Engineer: The target is a bacterial acylphosphatase: MRTYQADVDGRVQGVCFRAWTREVARMLGVRGYVRNRADGRVRVVAQGDEQALERLARELRRGAPLARVSEVREEYIESEEVFKNFEVRY
The starting design is a 94-residue minibinder: EEEEEEEEEEEEEEELFRLKVYLRMLKNIVKQLEAKDEESEYSDEETYLLVKAFLILFRRLGRTDLASEAKEVIKKLIKYIPDAKDLFDEYFNQ

A model of the two together, with the target as the first chain:
């Protein structure tokens, strides 16, 4: 199973980015999670149809209203985990 | 042909999508403030700025069909974030 993974860099922690990502994903029907990394980046892991994941990627580059995204590093990975909802992880 | 109109409709749908995301976030904040006593993910300042970002986009898109829902949510937020009244008055009560 292919899983979308992104690391988002910029002013992205402490600006509601995770909560925003959760709502975007839920509206798109995308499952997975979002969390803060210790290095200041935000990690997004997502599963869904191709069109929904492409839209999620575009939204991540635009960012939450209070955020300033400087870079999105994304890839597809192999994962045994299957998600049934979208959550904020800590 | 209608390429220009189709492109404008797609841009409006993307902005409407974002407007609806902001509205969902504001509704979630209201639910957290009214019903739950868990830690909020949002500070008062973050909530204020989110209301402002929502209203800027709301005014730009001119979606009057969402006006009643927007007013309702923001009125509820004013009870917890009194400074949001300034934003409400600016955008709804002239």
């Amino acid at each position: 199973m292919r899983t979308y993974q992104a690391d988002v860099d910029g002013r992205v922690q402490g600006v509601c980015f995770r909560a925003w990502t959760r709502e975007v994903a839920r509206m798109l029907g995308v499952r997975g999670y979002v969390r803060n990394r210790a290095d200041g980046r935000v990690r997004v892991v997502a599963q869904g149809d191709e069109q929904a994941l492409e839209r999620l990627a575009r939204e991540l580059r635009r960012g939450a209203p209070l955020a300033r995204v400087s870079e999105v590093r994304e890839e597809y990975i192999e994962s045994e985990e299957v998600f049934k909802n979208f959550e904020v992880r800590y | 042909e209608e390429e220009e109109e189709e492109e404008e409709e797609e841009e409006e749908e993307e902005e409407l999508f974002r407007l609806k995301v902001y509205l969902r976030m504001l509704k979630n904040i209201v639910k957290q403030l009214e019903a739950k006593d868990e830690e909020s993910e949002y500070s008062d300042e973050e909530t204020y700025l989110l209301v402002k970002a929502f209203l800027i986009l709301f005014r730009r898109l001119g979606r009057t069909d969402l006006a009643s829902e927007a007013k309702e949510v923001i009125k509820k937020l004013i009870k917890y974030i009194p400074d949001a009244k300034d934003l409400f008055d600016e955008y709804f009560n002239q």
How does it sit?

Analyst: The binder's first helix lies across the target's Trp20, Val24, Met27 and Leu28, with salt bridges alongside. The following loop and second helix reach the target's Cys16 and Leu66. All structures and outcomes here are predictions, not measurements, and real binding may differ.

Engineer: The first trial is E46N. In the second helix, Glu46 rests against the target's Cys16 and Leu66. What happens?

Analyst: The modelled interface improves, so this becomes the template, the design that subsequent replacements build on. Asn46 keeps those contacts and hydrogen-bonds to the backbone of the target's Gly14, so a short, neutral amide probably suits this loop. The binder's Glu41 also switches its salt bridge from target Arg22 to target Arg18.

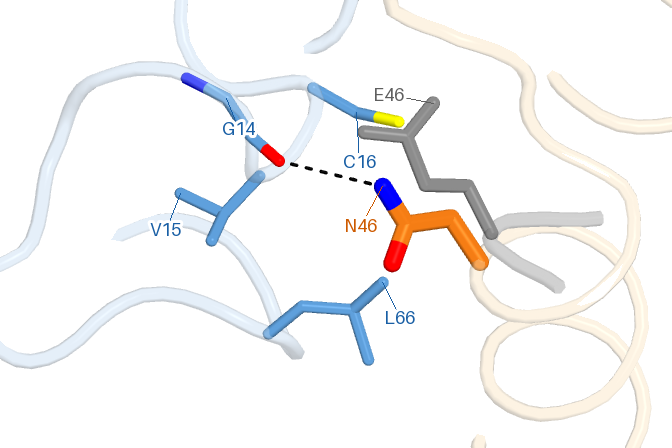
E46N beside the target's Gly14, Val15, Cys16 and Leu66, with the old side chain gray, the new orange and target residues blue. Dashes in these pictures mark polar contacts in a single prediction; the discussion ignores those that don't recur across predictions.

Engineer: And E3S? Glu3, early in the first helix, has no lasting target contact.

Analyst: The predicted effect is neutral, and the template stays. Serine makes no lasting contact either.

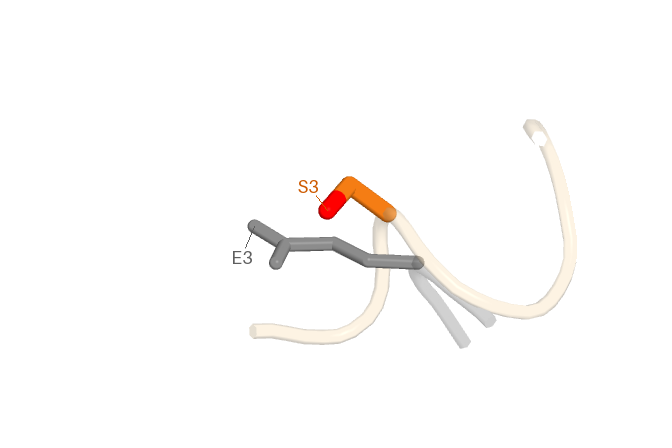
E3S, with no target residue near enough to draw.

Engineer: What about M25R? In the template's first helix, Met25 lies against the target's Ala19, Trp20 and Glu23.

Analyst: The modelled interface deteriorates sharply. Arginine still meets Ala19 and Glu23 but loses Trp20. Despite some new contacts elsewhere, the binder's Tyr42 leaves target Cys16 and Ala19, and its Lys20 leaves target Met27. A charged group probably fits poorly where methionine covers a nonpolar surface.

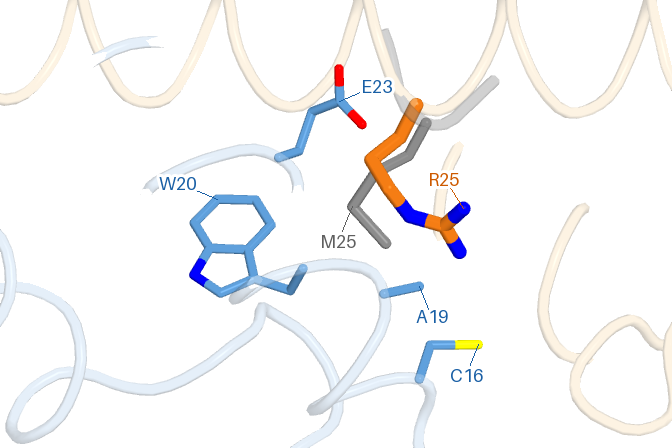
M25R with the target's Cys16, Ala19, Trp20 and Glu23.

Engineer: N46W replaces the asparagine that bonds to target Gly14 and touches Cys16 and Leu66. How does it fare?

Analyst: It is expected to be a much weaker binder. Tryptophan retains Cys16 and Leu66 but loses the hydrogen bond, while binder Lys20 slips off target Met27 and binder Glu41 returns to target Arg22. Besides the missing bond, the ring may be too bulky for this loop.

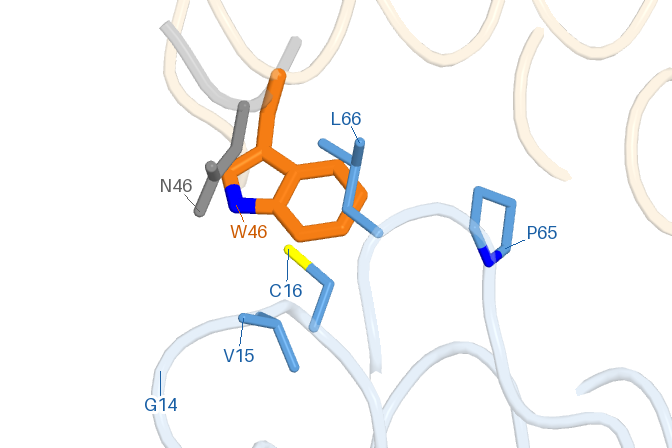
N46W with the target's Gly14, Val15, Cys16, Pro65 and Leu66.

Engineer: Lys20, in the first helix, leans on the target's Met27. What does K20Y do?

Analyst: The modelled interface is about as good as before, so lysine stays. Tyrosine touches the same methionine, and its ring apparently adds little.

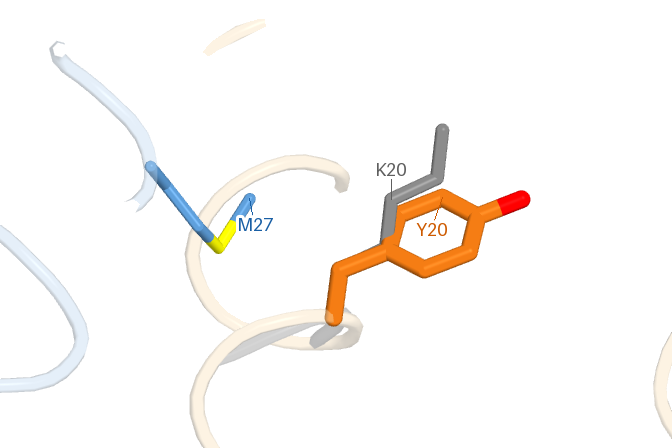
K20Y beside the target's Met27.

Engineer: And K20P, replacing that same lysine against Met27?

Analyst: The predicted effect is strongly negative. Proline still touches Met27, so the likely cause is the backbone: proline lacks the amide hydrogen needed for helical hydrogen bonding and may distort this helix.

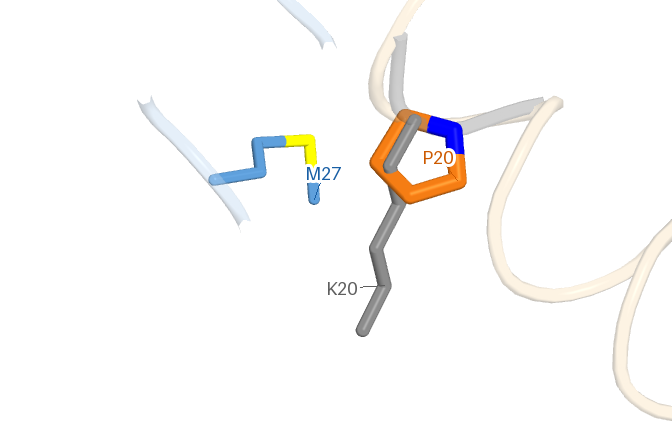
K20P beside the target's Met27.

Engineer: What of E41H? Glu41, in the binder's loop, lies against target Arg18 and forms a salt bridge with it.

Analyst: Predicted binding is essentially unchanged, and the template stands. Histidine has no persistent target contact, which suggests that this salt bridge contributes little.

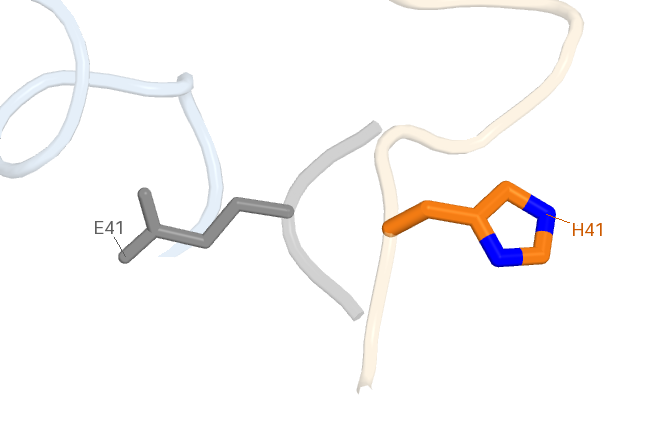
E41H, with the old binder laid onto the new pose and no target residue close enough to draw.

Engineer: Glu13, in the first helix, pairs with the target's Arg55. How does E13D compare?

Analyst: The modelled interface holds level, and Glu13 stays. The shorter aspartate only grazes Arg55, so this charge pair also seems dispensable.

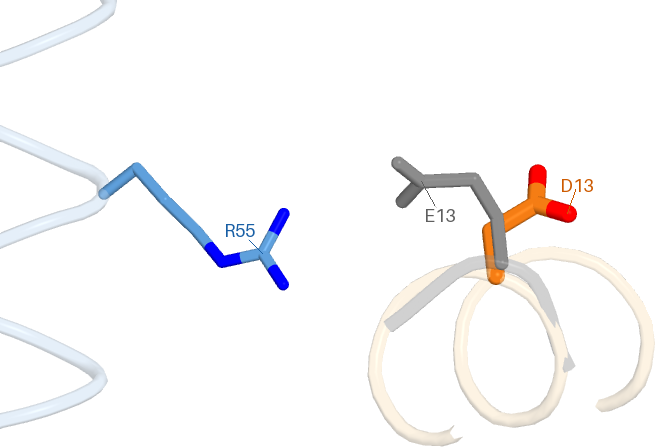
E13D beside the target's Arg55.

Engineer: In the second helix, Leu49 touches the target's Leu66. What comes of L49Q?

Analyst: The predicted effect is negligible, so leucine remains. Glutamine keeps the contact, perhaps through its methylene groups, suggesting that this position tolerates a polar tip.

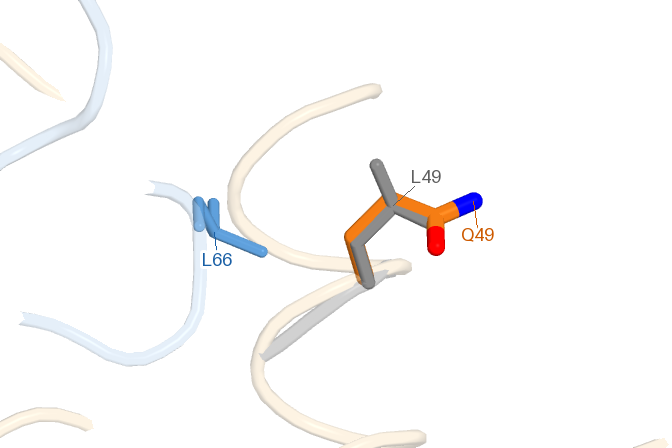
L49Q beside the target's Leu66.

Engineer: And L49I, for the same leucine against Leu66?

Analyst: The modelled interface deteriorates. Isoleucine still meets Leu66, so contacts alone do not explain it. Unlike leucine and glutamine, it branches right beside the backbone, which may fit this helix less well.

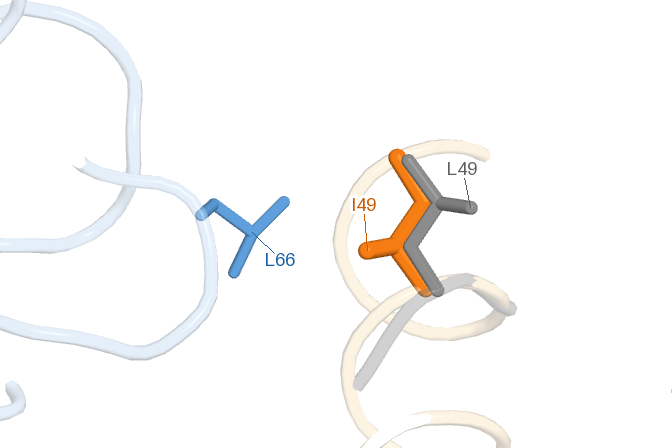
L49I beside the target's Leu66.

Engineer: Now F17I. From the first helix, Phe17 contacts the target's Val24, Met27, Leu28, Arg55 and Glu59.

Analyst: This variant is expected to be a weaker binder. Isoleucine keeps only Met27, probably because it cannot span the patch that the ring covers. The binder's Val21 gains contact with target Glu23, but its Glu14 comes near the like-charged target Glu59.

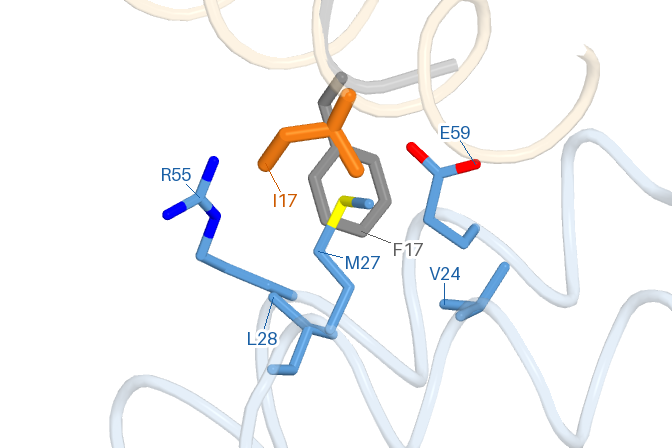
F17I with the target's Val24, Met27, Leu28, Arg55 and Glu59.

Engineer: What does L49M do to Leu49's contact with target Leu66?

Analyst: Predicted binding stays about the same, as does the template. Methionine preserves the contact and, like glutamine, has no branch beside the backbone, which fits the idea that shape matters here.

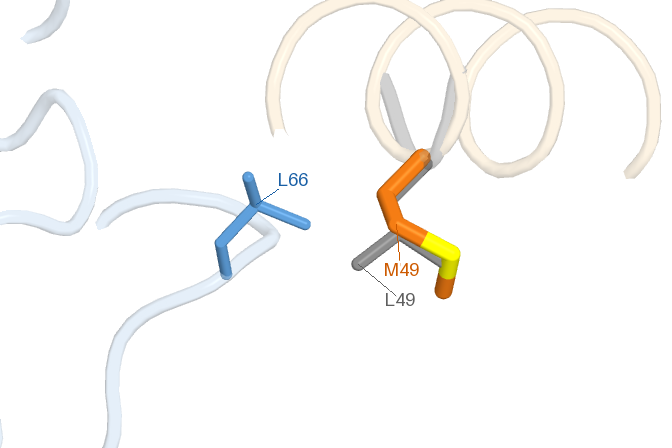
L49M beside the target's Leu66.

Engineer: How about K20F, again replacing the lysine on target Met27?

Analyst: The modelled interface neither improves nor deteriorates appreciably, and lysine is retained. Like tyrosine, phenylalanine touches Met27 without evident benefit.

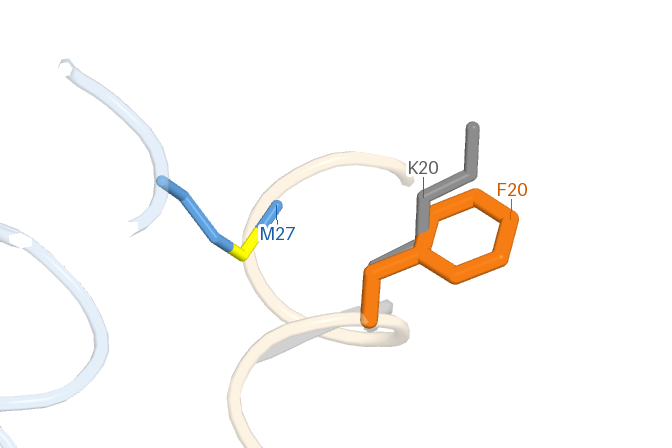
K20F beside the target's Met27.

Engineer: Glu39, in the binder's loop, makes no sustained target contact. What follows from E39W?

Analyst: The predicted effect is neutral, so it is not carried forward. Even tryptophan finds no stable partner from here.

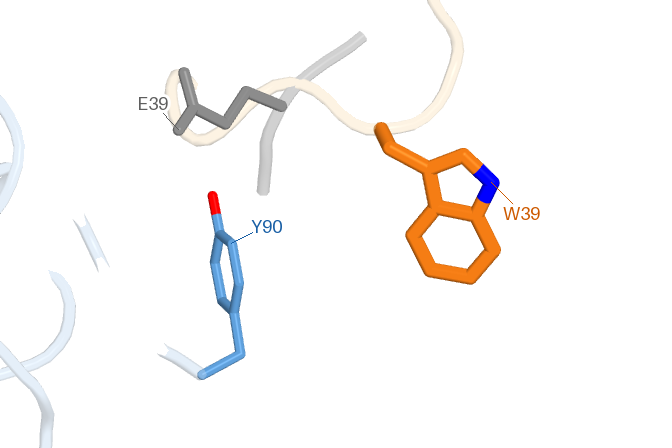
E39W with the target's Tyr90.

Engineer: F17L replaces the ring lying among the target's Val24, Met27, Leu28, Arg55 and Glu59. What is the result?

Analyst: The predicted effect is negative. Leucine reaches Met27 and Glu59 but misses the rest. Binder Glu14 again approaches target Glu59, and binder Glu13 loses its bridge to Arg55. Taken with isoleucine, this suggests that being hydrophobic is not enough without the ring's breadth.

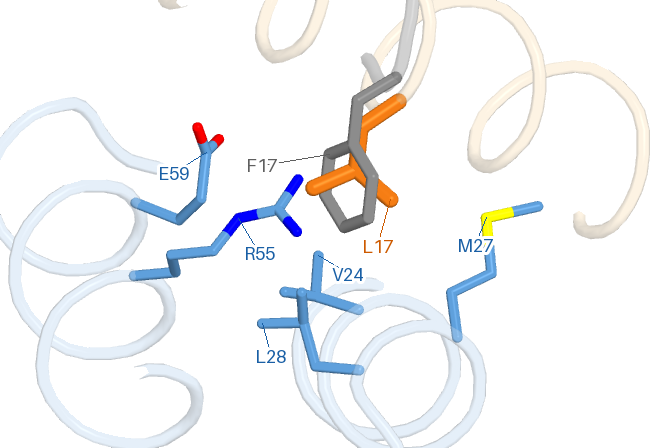
F17L with the target's Val24, Met27, Leu28, Arg55 and Glu59.

Engineer: Tyr22, in the first helix, sits against the target's Pro65. What about Y22M?

Analyst: The modelled interface improves, and this becomes the template. Met22 keeps Pro65, while binder Val21 gains target Trp20 and binder Glu15 forms a salt bridge with target Arg62. The slimmer, flexible side chain may let the helix settle better, though both gains also appear with M25R and so cannot guarantee an improvement.

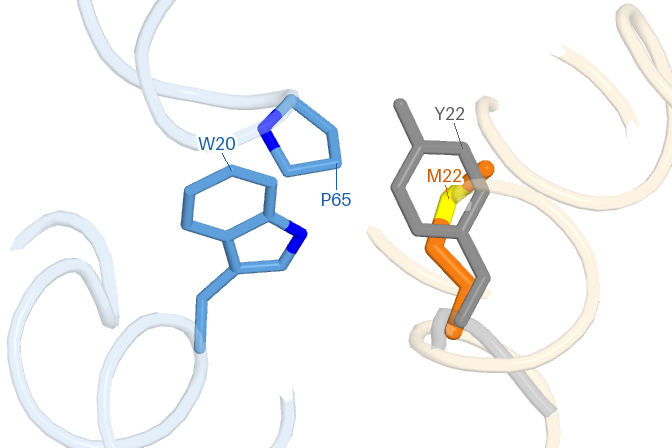
Y22M with the target's Trp20 and Pro65.

Engineer: Which design comes out best overall?

Analyst: The one carrying E46N/Y22M, which has a confidently modelled interface and is expected to be a much stronger binder than the start: EEEEEEEEEEEEEEELFRLKVMLRMLKNIVKQLEAKDEESEYSDENTYLLVKAFLILFRRLGRTDLASEAKEVIKKLIKYIPDAKDLFDEYFNQ

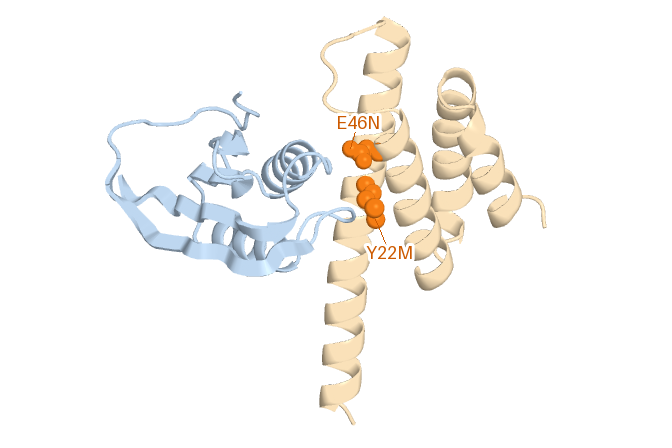
The final complex, target pale blue and binder pale orange, with side chains that differ from the start as orange spheres.

Engineer: So what does this target want from a binder?

Analyst: The predictions favor nonpolar coverage from the binder's first helix: a broad ring at position 17 over the target's Val24, Met27 and Leu28, methionine at 25 against Trp20, and methionine over tyrosine at 22 against Pro65. In the second helix, they favor a small amide at 46 that can bond to the backbone of target Gly14, and leucine, methionine or glutamine at 49 beside Leu66.

Binder position 20 accepts lysine or an aromatic ring, while the replacements at 3, 13, 39 and 41 make little predicted difference. The predictions disfavor smaller aliphatic side chains at 17, proline at 20, arginine at 25, tryptophan at 46 and isoleucine at 49.